The target was a peptidase of family M48, with the sequence: MLRRFQACFPDVVYDTDLAVELANGQAFLDGDLKRVRLYGGLVRHREMTSAALALTLAHETGHHLGGPPFLPFHRWLSSEERATEWGTTVGLQRVFGERTARRIAGQGGRQLERIRGASDVTT

The starting minibinder had the sequence: SEEAIIDEVQDLNRQLMAHPDTQRNAKAFQALSDFKRRLADSPPEGWSKIARDFRDKIAANTDDPEVLAMAQRVAEGIEQVVAIKAAQ

Co-folded model of the target and the binder:
Amino acid sequence: MLRRFQACFPDVVYDTDLAVELANGQAFLDGDLKRVRLYGGLVRHREMTSAALALTLAHETGHHLGGPPFLPFHRWLSSEERATEWGTTVGLQRVFGERTARRIAGQGGRQLERIRGASDVTT
Amino acid sequence: SEEAIIDEVQDLNRQLMAHPDTQRNAKAFQALSDFKRRLADSPPEGWSKIARDFRDKIAANTDDPEVLAMAQRVAEGIEQVVAIKAAQ
């Protein structure tokens, strides 16, 4: 999954930190690098699915690539709403094509709501 | 200024992104993530409380004086921004 996103968005760096038990992912600047990191508590969540993972990656990518409006005091990151909009319209379509992207957005959204405590939170 | 706050938040994020290998670093990092989300969901009138809660949560979860000083400066900066807006 991460390798598919990496191939489609070469300006973003994707990784995991499986030792951290946080049930979320994040988008952040690592020096000059736009990074998306997923943590062990999310990746190993018993209800995690391929669709939920893909939608998470698309949303976090959207924080870097979605443009304005930005989060307050986080001018480098698109707002949560903009990240979701970009992720479900541009991000998923670039990786999976239109038909599969619609299925992932629908199924993944419902599945993430079941998983979600703080899993949408970014920095 | 708002730009100074933006720079401090970015520096805090960088400091806390060093591979957290303890539950304490993970909780300090979660506090930064919650701070971002709460600011986004709140009008400026609520930012002062959000900033103080953030500073207090960081202080509860790290002993690093540089991180503590950054969190304090962010909270003070946001309180100043809110005070200026209220005076308009």
């Amino acid at each position: 999954m991460l390798r598919r996103f990496q191939a489609c968005f070469p300006d973003v760096v994707y990784d995991t930190d499986l030792a951290v038990e946080l049930a979320n992912g994040q988008a952040f600047l690592d020096g000059d690098l736009k990074r998306v990191r997923l943590y062990g508590g999310l990746v190993r969540h018993r209800e995690m699915t391929s669709a939920a993972l893909a939608l998470t990656l698309a949303h976090e990518t959207g924080h870097h690539l979605g443009g304005p409006p930005f989060l307050p005091f986080h001018r480098w990151l698109s707002s949560e709403e903009r990240a979701t909009e970009w992720g479900t319209t541009v991000g998923l379509q670039r990786v999976f094509g239109e038909r599969t992207a619609r299925r992932i957005a629908g199924q993944g959204g419902r599945q993430l709501e079941r998983i979600r405590g703080a899993s949408d939170v970014t920095t | 200024s708002e730009e100074a706050i933006i720079d401090e938040v970015q520096d805090l994020n960088r400091q806390l992104m060093a591979h957290p290998d303890t539950q304490r670093n993970a909780k300090a990092f979660q506090a930064l993530s919650d701070f971002k989300r709460r600011l986004a969901d709140s009008p400026p009138e609520g930012w002062s409380k959000i900033a103080r809660d953030f500073r207090d949560k960081i202080a509860a979860n790290t002993d690093d004086p540089e991180v503590l000083a950054m969190a304090q400066r962010v909270a003070e900066g946001i309180e100043q921004v809110v005070a200026i807006k209220a005076a308009q």

All structures and effects on binding described here were computed, and none was tested by experiment.

The starting design was the first template, meaning the best design so far, from which each mutant was made. L39K placed a lysine in binder helix 3, where Leu39 had rested against target Pro72 and Phe73. Taken alone, this mutant was predicted to bind less tightly than the template. No reliable complex emerged, possibly because a charged side chain suited these nonpolar rings poorly.

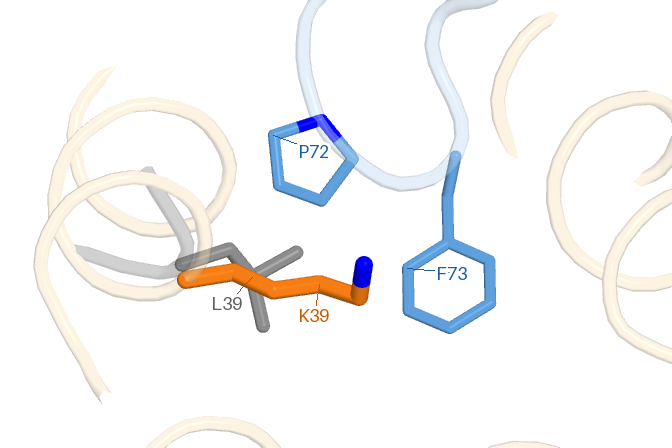
L39K laid onto the template's pose near Pro72 and Phe73, with the old side chain gray, the new one orange and target residues blue. These views use one predicted model apiece and draw its polar contacts as dashes; a bond that most other predictions lack is treated as absent in the text.

M17W/F29L altered binder Met17 in helix 1, which touched target Phe28, and binder Phe29 in helix 3, which lay against target Leu22, Gln26 and Tyr39. With both replacements, engagement was expected to be impaired. The binder could not be placed with confidence, and either the added bulk at position 17 or the lost ring at position 29 could have been responsible.

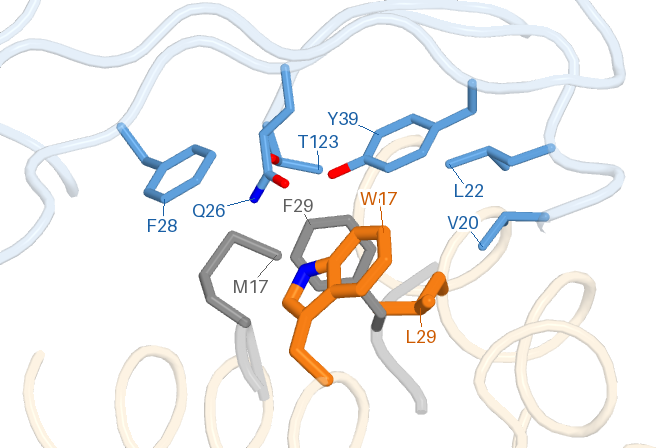
M17W/F29L among target Leu22, Gln26, Phe28 and Tyr39.

I5M replaced binder Ile5, a helix 1 residue in contact with target Phe73. Applied to the template, it yielded a looser predicted binder. Its contacts were uncertain, but since methionine is also nonpolar, the branched shape of isoleucine may have mattered.

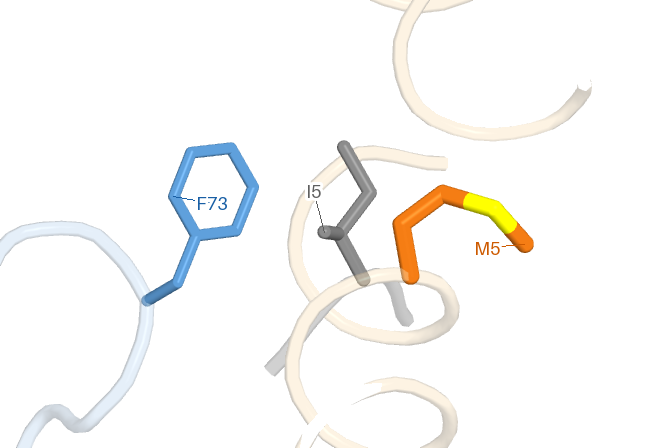
I5M beside target Phe73.

E3K reversed the charge of binder Glu3 in helix 1, which formed a salt bridge with target Arg75. In the model, this mutant looked like a worse binder than the template. It had no dependable binding mode, plausibly because attraction to the arginine had become repulsion.

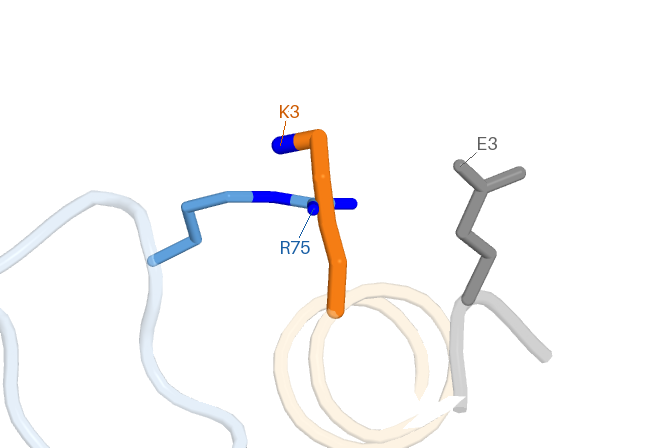
E3K laid onto the template's pose beside target Arg75.

I78Y introduced an aromatic ring in binder helix 5, where Ile78 met target Phe73. Of the template and this mutant, the better predicted binder was the template. The tyrosine's contacts could not be established, although it may have been too large for the space beside the target's ring.

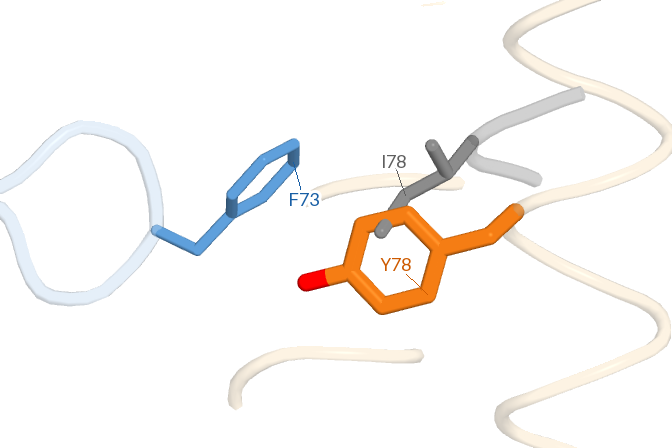
I78Y next to target Phe73.

I78R exchanged the same isoleucine, still against target Phe73, for arginine. On its own, this replacement was computed to weaken binding. The complex was again poorly defined, and a long, charged side chain was probably difficult to accommodate at this nonpolar contact.

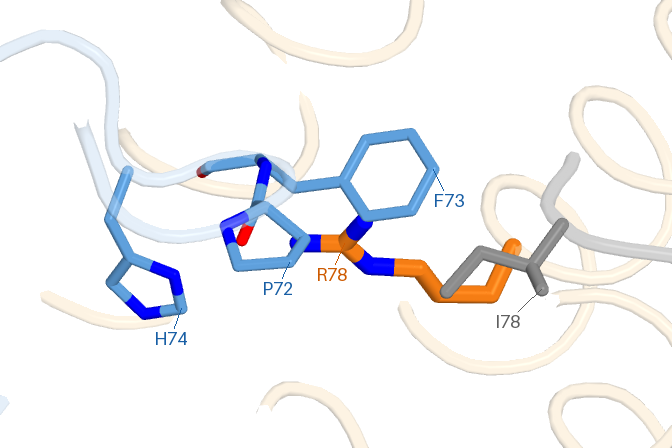
I78R laid onto the template's pose near target Pro72, Phe73 and His74.

A18V enlarged binder Ala18, a helix 1 residue without a consistent target contact. Once the binder took on the valine, its engagement was predicted to suffer. No trustworthy arrangement was found, and the contacts did not explain the result, though valine generally suits helices less well than alanine.

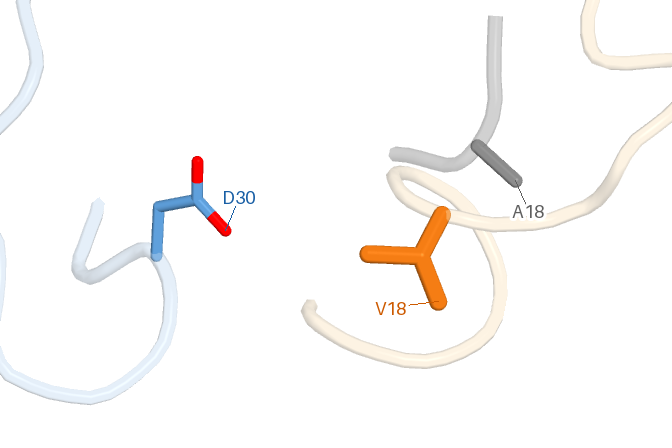
A18V laid onto the template's pose near target Asp30.

W47M removed the indole of binder Trp47 in helix 4, which leaned on target Pro72 and Phe73. The replacement produced a binder modelled as looser than the template. Its position on the target was unresolved, perhaps because methionine could not supply the broad, flat surface of tryptophan.

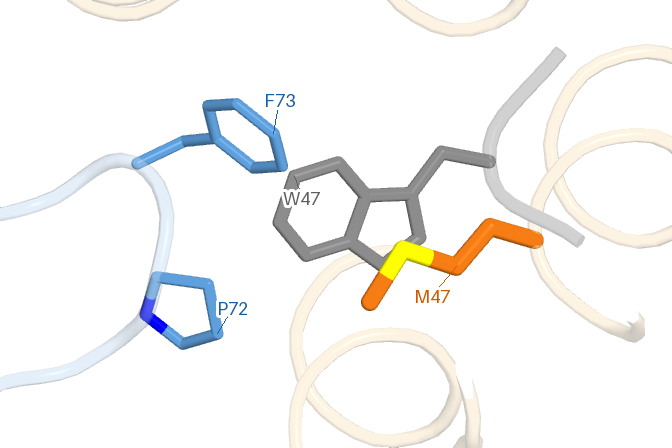
W47M beside target Pro72 and Phe73.

N13Y/I78H changed binder Asn13 in helix 1, which touched target Phe28, together with binder Ile78, the neighbor of target Phe73. The mutant looked like neither a better nor a worse predicted binder, and the template was retained. In a shifted pose, binder Tyr13 lay against target Phe73 and His74, while binder His78 kept the contact with Phe73. Binder Val9 and Gln10 also reached target Phe73, and binder Arg14 met target Trp76. However, binder Glu2 and Ile5 left target Phe73, and binder Ile6 left target Arg75, so gains and losses may have cancelled.

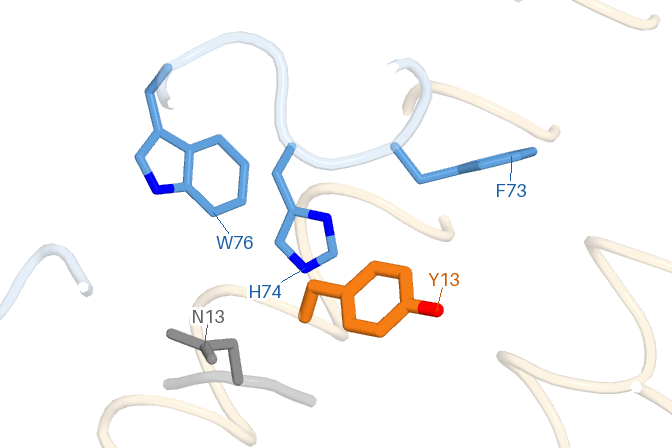
N13Y near target Phe73, His74 and Trp76, with the template laid onto the mutant's pose.

E3Q neutralized binder Glu3, the salt-bridge partner of target Arg75, with little change in size. Between this mutant and the template, the prediction favored the template. No secure pose was obtained, but together with E3K the result suggested that the negative charge itself was important.

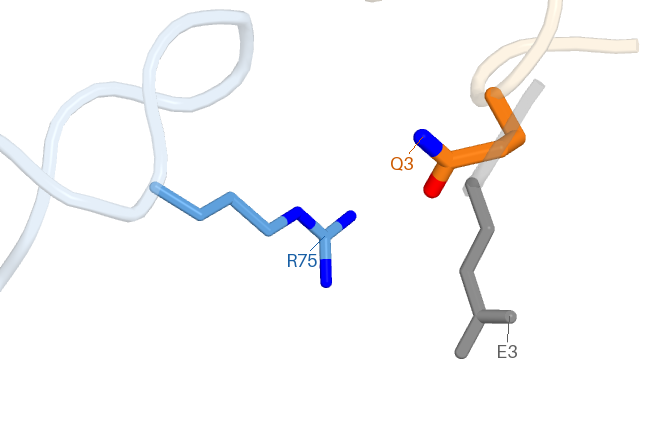
E3Q beside target Arg75.

M17W/A40I enlarged both binder Met17, which contacted target Phe28, and binder Ala40 in helix 3, which only grazed target Leu71 and Pro72. This mutant was expected to hold the target less tightly than the template. Its interface could not be defined, and crowding at either site was possible. Both mutants containing M17W had fared worse, but neither isolated that replacement.

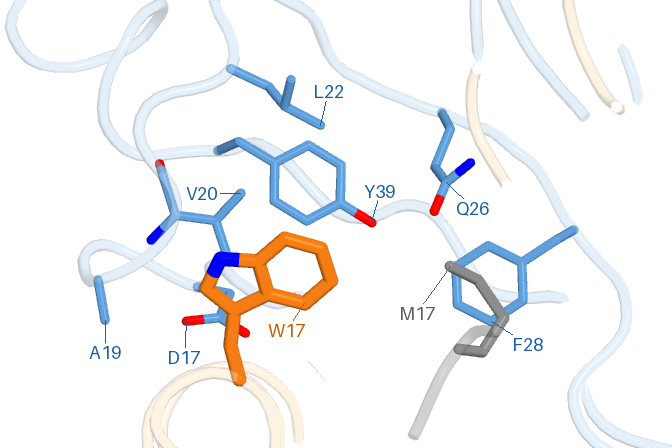
M17W laid onto the template's pose near target Val20, Leu22, Gln26, Phe28 and Tyr39.

A40W/W47V added a tryptophan at binder Ala40, on the fringe of target Leu71 and Pro72, and removed binder Trp47 from its place against target Pro72 and Phe73. With this exchange, modelled engagement was impaired. No convincing complex formed, which was consistent with the earlier loss of Trp47, although the new tryptophan might also have interfered.

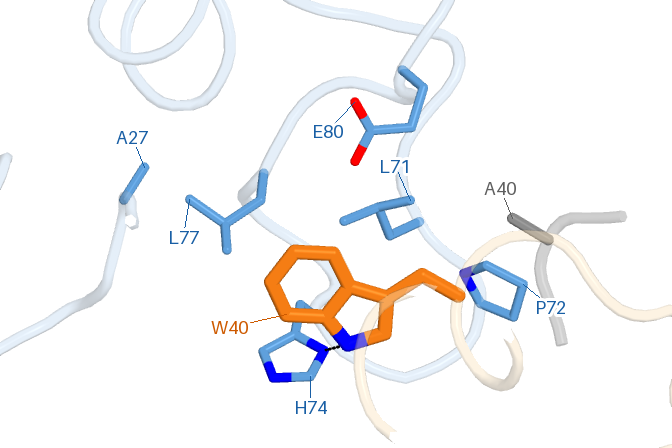
A40W among target Leu71, Pro72, His74, Leu77 and Glu80.

Q10S/F35Q shortened binder Gln10 in helix 1, which brushed target Leu29, and replaced binder Phe35 in helix 3, which had no persistent target contact. The pair yielded a far tighter predicted binder, which became the template. The pose shifted, and binder Ser10 lay against target Arg75 and hydrogen-bonded to its backbone, whereas binder Gln35 only skimmed target His74. Binder Asn13 gained a hydrogen bond to the backbone of target Phe73 and a contact with His74. Binder Val9 moved from target His74 to Phe73, which binder Glu2 and Ile5 no longer reached. A shorter residue at position 10 may have let helix 1 settle against the target loop, but the two replacements were not tested separately.

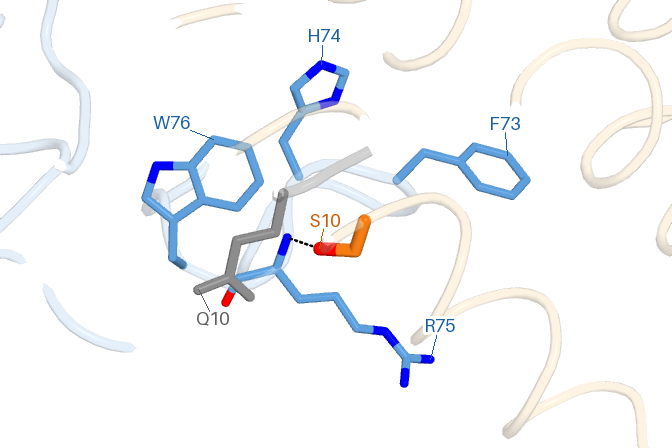
Q10S near target Phe73, His74, Arg75 and Trp76, with the earlier binder laid onto the mutant's pose.

S10D placed a carboxylate at binder Ser10, which had hydrogen-bonded to the backbone of target Arg75. The mutant looked like a better binder in the model and became the template in turn, retaining F35Q. Binder Asp10 hydrogen-bonded to the backbone of target His74 and Arg75 and nestled against Arg75 and Trp76. Binder Met17 exchanged its contact with target Phe28 for one with Leu77 and a backbone hydrogen bond to Gln26. Aspartate probably suited the site because its short side chain could accept hydrogen bonds from successive backbone amides, close to a positive charge.

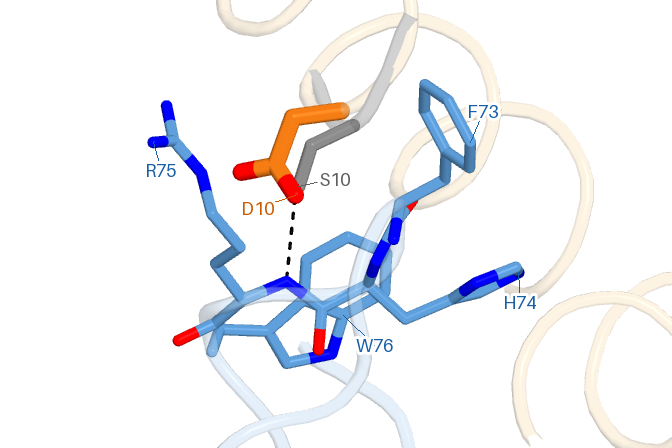
S10D beside target Phe73, His74, Arg75 and Trp76.

A18V/K36L altered binder Ala18, which now touched target Phe28, and binder Lys36 in helix 3, which ran along target Leu71 and His74 and formed a salt bridge with Glu80. Of the two designs, the template was by far the better predicted binder. The mutant adopted a different pose, with binder Val18 marginally touching target Asp17 and Val20, and binder Leu36 against target Val121. Loss of the salt bridge may have contributed, but A18V had also been unfavorable alone in the starting design.

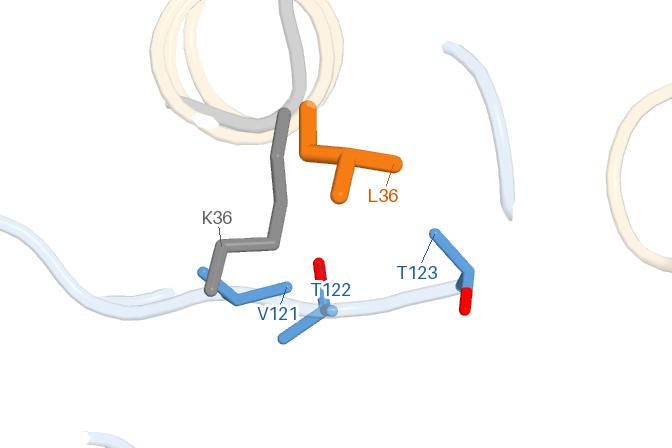
K36L near target Val121, Thr122 and Thr123, with the template laid onto the mutant's pose.

Q30T shortened binder Gln30 in helix 3, which made only glancing contact with target Asp120 and Val121. Taken alone, this mutant was predicted to bind about as tightly as the template, which was kept. Binder Thr30 had no lasting target contact. Binder Asp10 gained a salt bridge with target Arg75 as binder Lys36 lost its own with target Glu80, and binder Met17 traded its hydrogen bond to target Gln26 for contact with Phe28. Position 30 therefore seemed to contribute little in this pose.

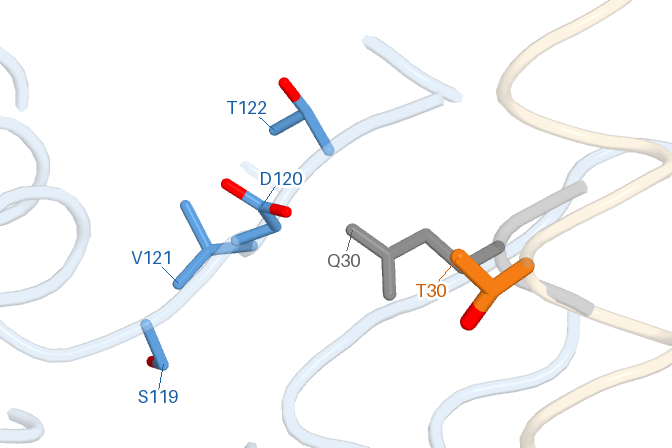
Q30T near target Ser119, Asp120, Val121 and Thr122.

The best design overall carried Q10D/F35Q and was predicted to bind far better than the start, through a confidently modelled interface. Its sequence was: SEEAIIDEVDDLNRQLMAHPDTQRNAKAFQALSDQKRRLADSPPEGWSKIARDFRDKIAANTDDPEVLAMAQRVAEGIEQVVAIKAAQ

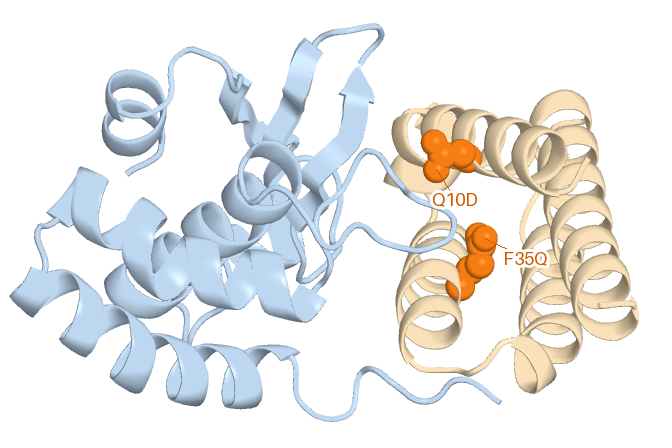
The final complex, with the target pale blue, the binder pale orange and the Q10D/F35Q side chains as orange spheres.

The predictions favored a binder that met the target loop from Leu71 to Leu77 with both nonpolar packing and backbone hydrogen bonds. Binder Ile6, Val9, Leu39, Trp47, Ile78 and Val81 surrounded target Phe73. A short hydrogen-bond acceptor at binder position 10, aspartate in preference to serine, engaged the loop backbone alongside Asn13, while the contribution of binder Gln35 remained unresolved. Complementary charges paired binder Glu3 and Asp7 with target Arg75, binder Lys36 with target Glu80, and binder Arg24 with target Asp17. Nonpolar binder Met17, Ala18 and Phe29 covered a second patch around target Gln26 and Phe28.

The models, mostly of the starting design, disfavored removing the negative charge at binder position 3, adding a positive charge at 39 or 78, and introducing methionine at 5 or 47, valine at 18 or tyrosine at 78. They also cautioned against M17W, F29L, K36L, W47V and bulky residues at position 40, although these were assessed only in pairs.